# Tuning a nanobody against a bacterial amidase

The target is N-acetylmuramoyl-L-alanine amidase from Bacteroidota.

Target sequence: MKRVWWIVAALTALAIGGTMTTIKIDNIVASLPKGKGAYKRRTLSSITGIVVHHSAADSGTPTAIANYHISRGWPGIGYHFVISPDGTVNQTNDLESISYHVGYYNTTYVGICLIGHLSKHPPTPLQMDSLRGVIKHVKSTVGKELVVKGHRDLAATECPGNMMDLKKI

Starting nanobody, numbered sequentially along its chain: EVKLVESGGGLVQPGGSLRLSCAASGSIEAFDNMGWYRQTPGKQRDLVADINEEERTKYGDSVKGRFTISRDNTKNTVYLQMNSLKPEDTAVYYCYGDEDFYPNYWGQGTQVTVSS

Structure prediction before any mutation:
């Protein structure tokens, strides 16, 4: 059986040379560790927003996060996307999954996690570029405008860190 | 399984005060966040106040400066002090607990009515 790999293009046109820049998203949902049960499902049309998180650690992988969330009894990793310091983007849940990342707002928000302690330093320039690309990708896939918030806009938390500047998105 | 029970709702005049309590039937140490949402008929629940285990708080815009949330882990209870109440504060108030962003635990709700 052939593995289906989706490379989703976020179209960024540079004026010089007329080239288009595409975002590369590695969809790793099928290869990640899984816990017991499954996340509840939603339609894409029920999505109203995107919430930005940080891992609050300067190292880690989607697999390490998944194992941690599983050890807490969850079906798997809670985020929909994870962005590494080098700007690598991993999709970690289908958008239709009501996965655990923001409590009550799980039902309507897509969660994007940046690996890093963003109370101690800003995200890398590559992470910011990737974050903008993933946000554009999600809006395009859902087919409507979405609000973009930090976790602290929705709950009593410091996440995504005070050096993650949401205005630069 | 922890159960959450709200108390302290009722009828109050505009400008009055109420204090809501949310008592848990067991330990709340598993909850990173606890707090209150409110709902009027035909609308989604709105955040009123949220408090984490470090006592950081977040308030809904319409209640900021008038409402105060506090948490007493020794009594497994969360409190909401509501001052300067307005008719627009009339709603069912739900206590919740949030364990690492899920599972959400909800109380049954308590009615608050602000009316002259």
């Amino acid at each position: 059986m052939k593995r289906v790999w989706w490379i989703v293009a976020a179209l960024t046109a540079l004026a010089i040379g007329g080239t288009m820049t595409t975002i590369k998203i590695d969809n790793i949902v099928a290869s990640l560790p899984k816990g017991k049960g499954a996340y509840k499902r939603r339609t894409l049309s029920s999505i109203t927003g995107i919430v930005v998180h940080h891992s609050a650690a300067d190292s880690g992988t989607p697999t390490a996060i998944a194992n941690y969330h599983i050890s807490r009894g969850w079906p798997g990793i809670g985020y929909h996307f994870v962005i590494s310091p080098d700007g690598t983007v991993n999709q970690t849940n289908d958008l239709e999954s009501i996965s655990y990342h923001v409590g009550y707002y799980n039902t309507t928000y897509v969660g994007i996690c940046l690996i890093g302690h963003l109370s101690k330093h800003p995200p890398t320039p590559l992470q910011m570029d990737s974050l903008r690309g993933v946000i554009k990708h999600v809006k395009s896939t859902v087919g409507k405008e979405l609000v973009v918030k930090g976790h602290r806009d929705l709950a009593a938390t410091e996440c995504p860190g005070n050096m993650m500047d949401l205005k630069k998105i | 399984e922890v159960k959450l029970v709200e108390s302290g709702g009722g009828l109050v005049q505009p400008g009055g005060s109420l204090r809501l309590s949310c008592a848990a039937s067991g330990s709340i140490e598993a909850f990173d966040n606890m707090g209150w949402y409110r709902q009027t008929p035909g609308k989604q629940r709105d955040l009123v106040a949220d408090i984490n285990e470090e006592e950081r708080t977040k308030y809904g815009d319409s209640v900021k400066g008038r409402f105060t949330i506090s948490r007493d882990n020794t009594k497994n209870t969360v409190y909401l002090q509501m001052n300067s109440l307005k008719p627009e504060d009339t709603a069912v108030y739900y206590c919740y607990g949030d364990e690492d962003f899920y599972p959400n635990y909800w109380g049954q709700g308590t009615q608050v009515t602000v009316s002259s």

Every structure and binding outcome here comes from computation rather than experiment.

## 1. F101S and Y102T

Do F101S and Y102T, in the binder's CDR3 loop, raise affinity, lower it or leave it alone? Predicted affinity stays about the same, so the starting nanobody remains the working design.

Phe101 packs against target His101, Val102 and His151, and its backbone hydrogen-bonds to target Gly103 and Asn106. Serine gives these up, while Thr102 keeps the contact with target Tyr100. The contacts do not explain why so little changes overall.

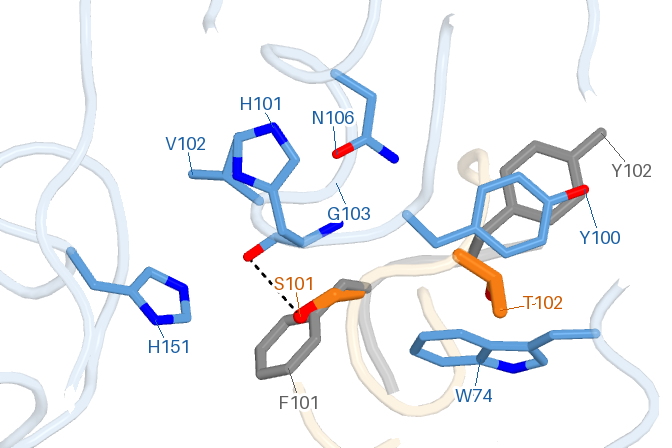
F101S and Y102T near target Tyr100, His101 and His151, with old side chains gray, new ones orange and target residues blue. Dashes in these pictures mark polar contacts in a single prediction; the text goes by what most predictions agree on, which may be fewer bonds.

## 2. D98Y and F101R

Are D98Y and F101R likely to hurt the interaction? Yes, they are predicted to weaken it.

In CDR3, Tyr98 loses aspartate's light contact with target Gly103 and Tyr104. Arg101 keeps the backbone hydrogen bonds and adds a bond to target Tyr79, but no longer packs against target Val102 or His151. The new bond may not repay that loss.

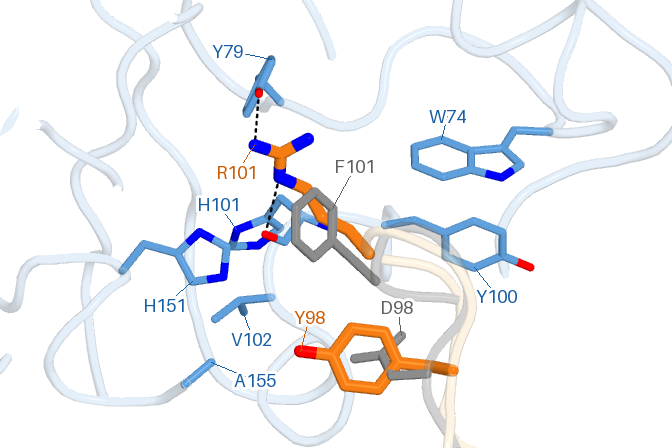
D98Y and F101R with target Tyr79, His101, Val102 and His151.

## 3. D50Y and D100V

Are D50Y and D100V likely to strengthen binding? No, predicted binding is far weaker, and the nanobody cannot be placed reliably.

In the working design, CDR2's Asp50 hydrogen-bonds to the backbone of target Ala156, and CDR3's Asp100 forms a salt bridge with target Arg72. Valine cannot make that bridge, and tyrosine may be too bulky beside Ala156.

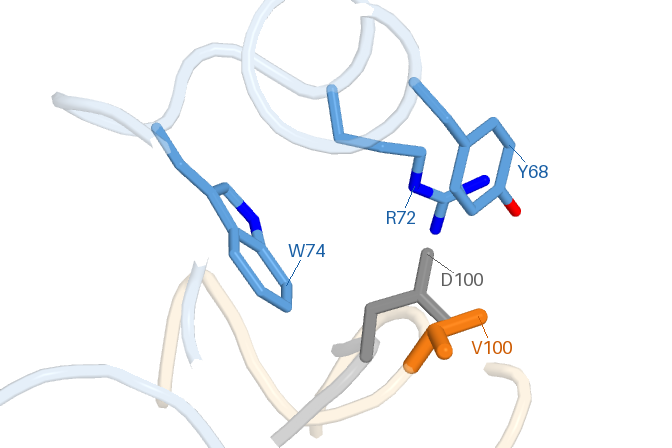
D100V with target Tyr68, Arg72 and Trp74.

## 4. D98Y and F101K

Is D98Y with F101K affinity-enhancing, affinity-reducing or neutral? The pair is predicted to reduce affinity.

Binder Lys101 lies against target Arg72, with none of phenylalanine's former contacts, and Tyr98 only grazes target Trp74. The loop appears to have shifted, though either mutation could be responsible.

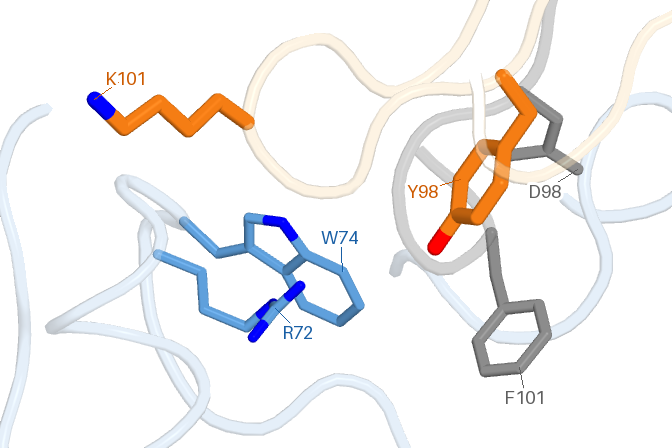
D98Y and F101K with target Arg72 and Trp74, the old binder overlaid on the new pose.

## 5. D98Y and F101L

Would you expect D98Y with F101L to harm binding? Yes, the predicted loss is large, with no dependable pose.

Leucine keeps binder position 101 hydrophobic, yet that is not enough here. All three variants carrying D98Y fare poorly, which casts suspicion on the bulky tyrosine without isolating it.

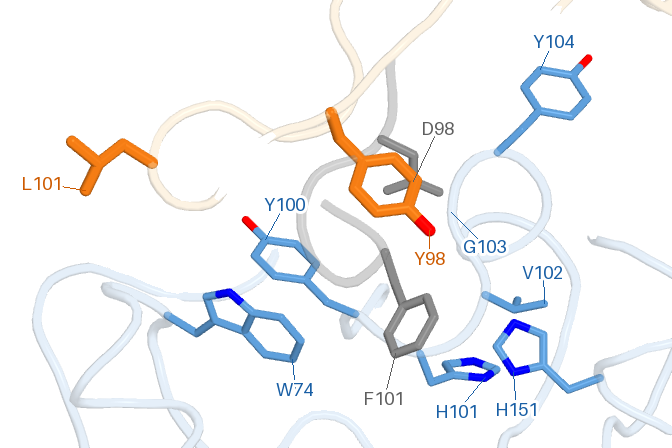
D98Y and F101L overlaid on the earlier pose, near target His101, Gly103 and Tyr104.

## 6. K58L and D100F

Should K58L and D100F tighten binding? Yes, predicted binding improves, and this becomes the working design.

In CDR2, Leu58 keeps lysine's contacts with target Ala155 and Ala156 and trades Asp153 for Leu154, a natural hydrophobic partner. Binder Phe100 gives up the salt bridge but still rests on target Arg72 and Trp74, whose flat groups suit an aromatic ring. Either mutation, or both, could supply the gain.

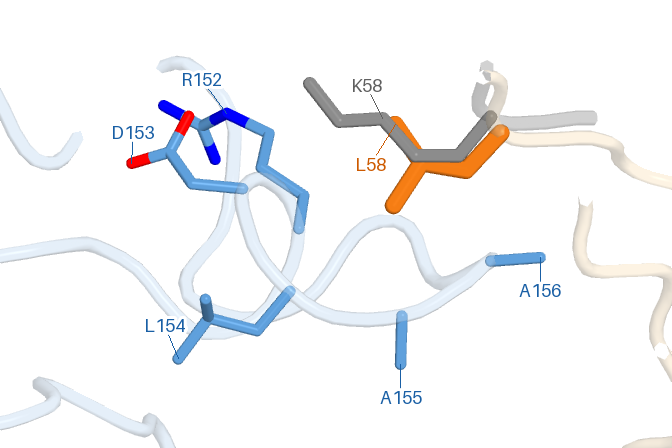
K58L beside target Asp153 through Ala156.

## 7. D32L and L58A

How would you class D32L with L58A: helpful, harmful or neutral? The prediction is very harmful, and no trustworthy complex emerges.

Asp32, in CDR1, has no steady target contact to lose. Alanine is probably too short to match Leu58's packing on target Leu154 through Ala156, although Leu32 could also disturb its own loop.

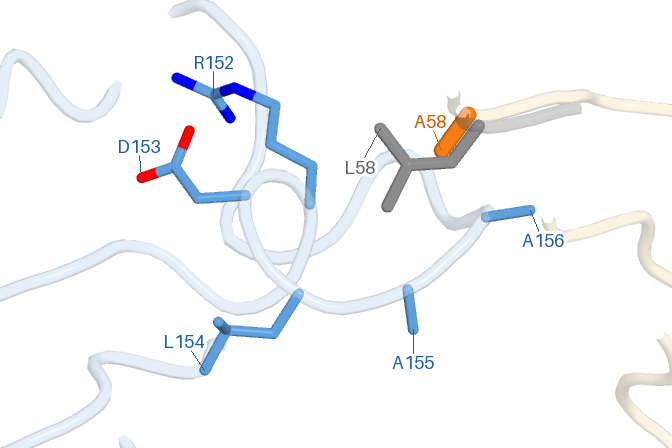
L58A beside target Leu154, Ala155 and Ala156.

## 8. L58Y and F100S

Might L58Y and F100S damage the interaction? Yes, predicted binding falls sharply, leaving the pose uncertain.

Tyrosine may fit poorly where leucine meets target Leu154, and serine offers little surface to replace the ring against target Arg72 and Trp74.

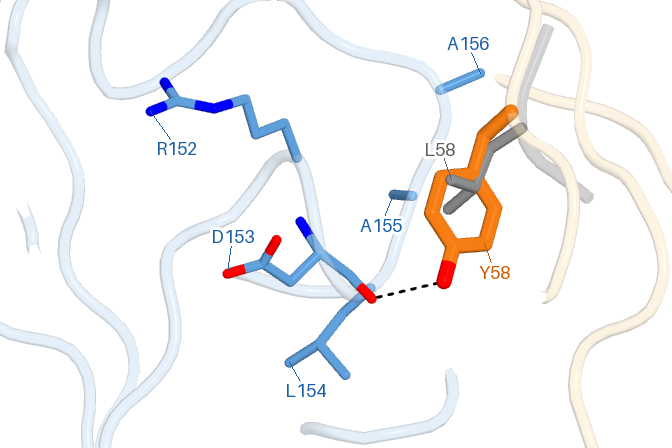
L58Y beside target Arg152 through Ala156.

## 9. D32E and L58M

Are D32E and L58M likely to improve binding? No, they are expected to weaken it.

Binder Glu32, like the aspartate before it, finds no steady partner. Met58 keeps leucine's contacts and adds target Asp153, while Phe101 regains a backbone hydrogen bond to target Gly103. These contacts leave the decline unexplained.

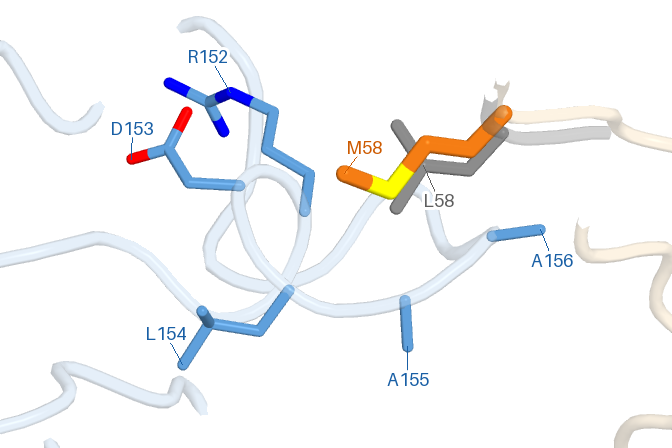
L58M beside target Asp153 through Ala156.

## 10. L58R and Y102L

Does affinity rise, fall or hold with L58R and Y102L? It is predicted to fall steeply.

Binder Arg58 hydrogen-bonds to the backbone of target Asp153 and Leu154, but both it and binder Asp50 lose hold of target Ala156. Leu102 still meets target Tyr100, and framework Tyr37 swaps packing for a hydrogen bond with target Tyr105. The grip on Ala156 may matter more than the added bonds.

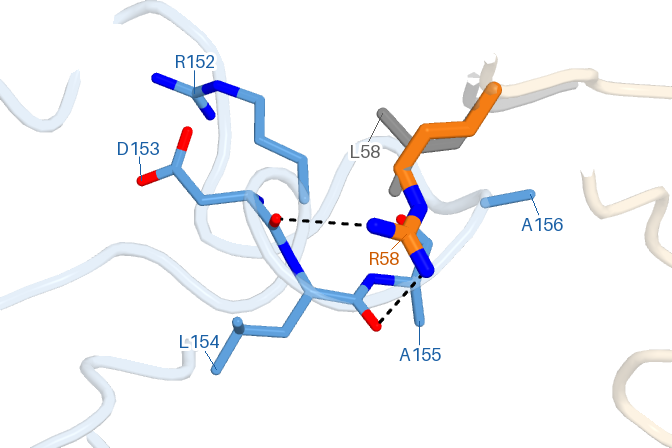
L58R beside target Asp153, Leu154 and Ala156.

## 11. I51Y and Y102H

Is binding likely to suffer from I51Y and Y102H? Yes, modelled binding is weaker.

Position 51 in CDR2 only brushes target Ala156 before and after, and His102 packs on target Tyr100 as tyrosine does. The contacts offer no clear cause.

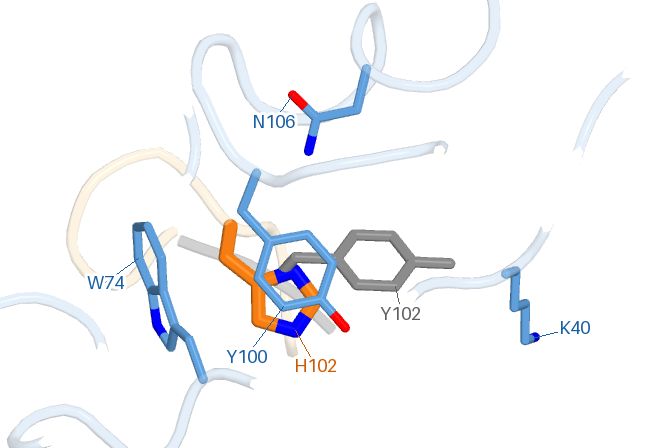
Y102H with target Trp74, Tyr100 and Asn106.

## 12. E55G and Y102V

Could E55G and Y102V strengthen binding? Yes, they are predicted to, and both join the working design.

Binder Val102 reaches target Trp74 as well as Tyr100. Binder Pro103 now packs on target Gly103 and Tyr104, and Phe101 recovers its backbone bond to Gly103. The smaller valine may let CDR3 settle closer. Position 55 has no steady contact either way, though glycine could relax CDR2.

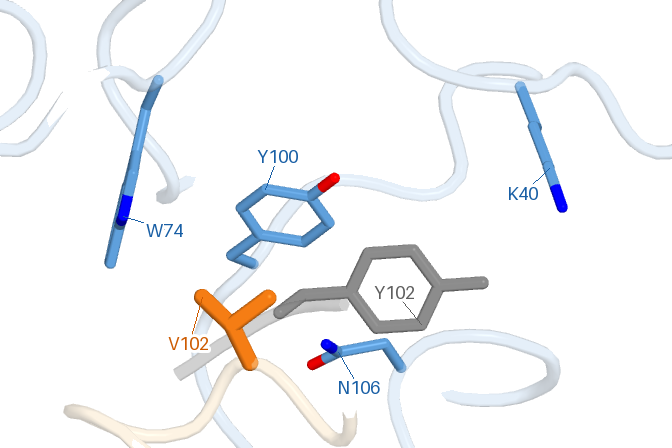
Y102V with target Trp74 and Tyr100.

## 13. F101P and V102G

Would you call F101P with V102G enhancing, reducing or neutral? It is predicted to reduce affinity greatly.

Binder Pro101 still packs on target His101 and His151 and gains a backbone bond to His101, but the bonds to target Gly103 and Asn106 vanish. Proline's rigidity and missing backbone NH may be why. Gly102 loses valine's packing, and binder Pro103 leaves target Gly103 and Tyr104.

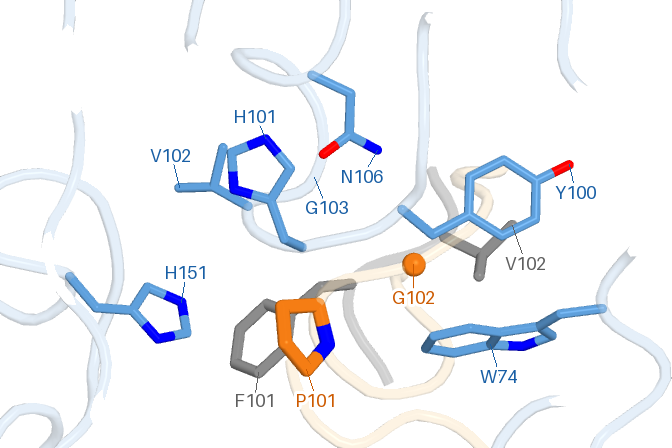
F101P and V102G with target His101, Gly103, Asn106 and His151.

## 14. D32E and V102G

Are D32E and V102G likely to hurt the interaction? No, they are predicted to help, and both enter the working design.

Where binder Asp32 only skims target Arg72, the longer Glu32 forms a salt bridge. Gly102 sheds valine's packing on target Trp74 and Tyr100, and Pro103 again leaves target Gly103 and Tyr104. However, binder Tyr96 now packs on Tyr104 and hydrogen-bonds to its backbone, while Phe101 adds a backbone bond to target His101. Each mutation also appears in an earlier losing pair, so context seems to matter.

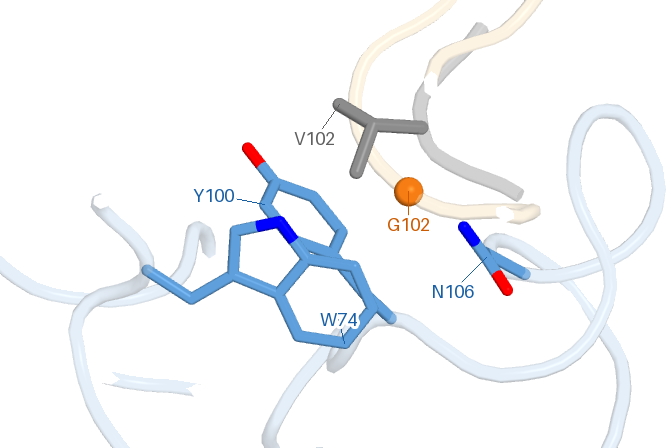
V102G with target Trp74, Tyr100 and Asn106.

## 15. F100D and G102K

Should F100D and G102K make binding stronger? No, it is predicted to weaken.

Binder Asp100 restores its salt bridge with target Arg72 but lacks phenylalanine's contact with target Tyr68. Glu32 loses its own bridge, suggesting that the two acids compete. Lys102 adds packing on target Trp74 and Tyr100, while binder Tyr96 releases target Tyr104.

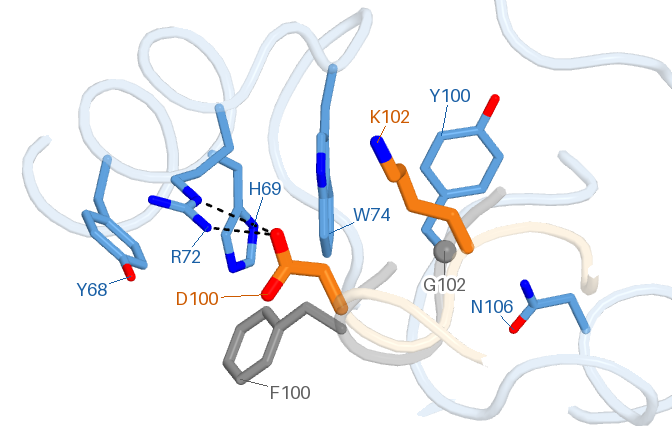
F100D and G102K with target Tyr68, Arg72, Trp74 and Tyr100.

## 16. E99A and F101R

Do E99A and F101R enhance, reduce or preserve affinity? They reduce predicted affinity by a large margin.

In CDR3, Ala99 loses only a glancing contact with target Trp74. Arg101 abandons phenylalanine's whole network and merely grazes target Arg72. Binder Tyr96 and Phe100 also lose target Tyr104 and Tyr68 respectively, suggesting a broad shift of the loop.

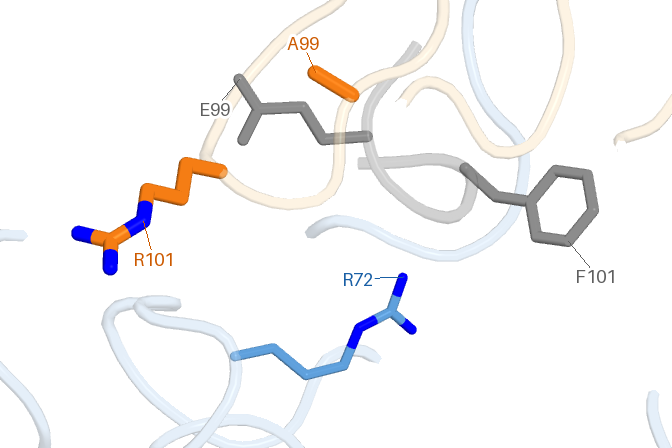
E99A and F101R with target Arg72, the old binder overlaid on the new pose.

## What the target wants from a binder

The best design comes from trial 14. It carries D32E, E55G, K58L, D100F and Y102G, and is predicted to bind far better than the starting nanobody, with a confidently modelled interface.

Final sequence: EVKLVESGGGLVQPGGSLRLSCAASGSIEAFENMGWYRQTPGKQRDLVADINEEGRTLYGDSVKGRFTISRDNTKNTVYLQMNSLKPEDTAVYYCYGDEFFGPNYWGQGTQVTVSS

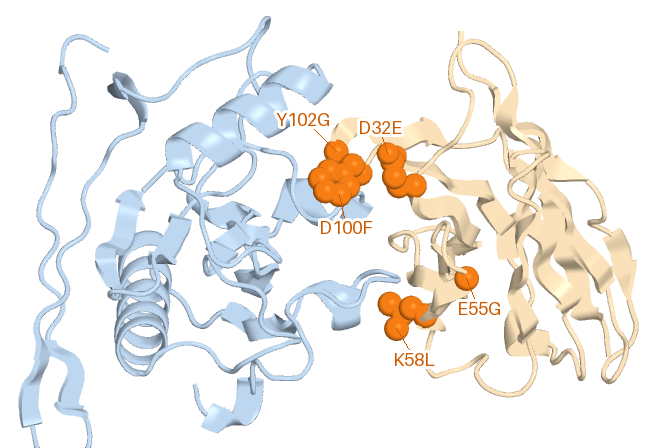
The final complex, with the target pale blue, the binder pale orange and side chains that differ from the start as orange spheres.

The predictions favor a CDR3 built around Phe101, which bonds backbone to backbone with target His101 through Gly103 and packs against target His151, Ala155 and Thr157. Beside it they favor an aromatic residue at binder position 100, against target Tyr68, Arg72 and Trp74, and a small one at 102. Glu32 in CDR1 supplies the acidic partner for Arg72.

Along target Leu154 through Ala156, they favor leucine at binder position 58, with the short polar side chains of Asn33, Asp50 and Asn52 bonding to the Ala156 backbone. Binder Tyr37, Arg45, Tyr96 and Trp106 pack around target Tyr104.

They disfavor variants that replace Leu58, put tyrosine at binder position 50 or 98, or put a positive charge or proline at 101. Because every mutation comes paired with another, these preferences for single positions remain inferences.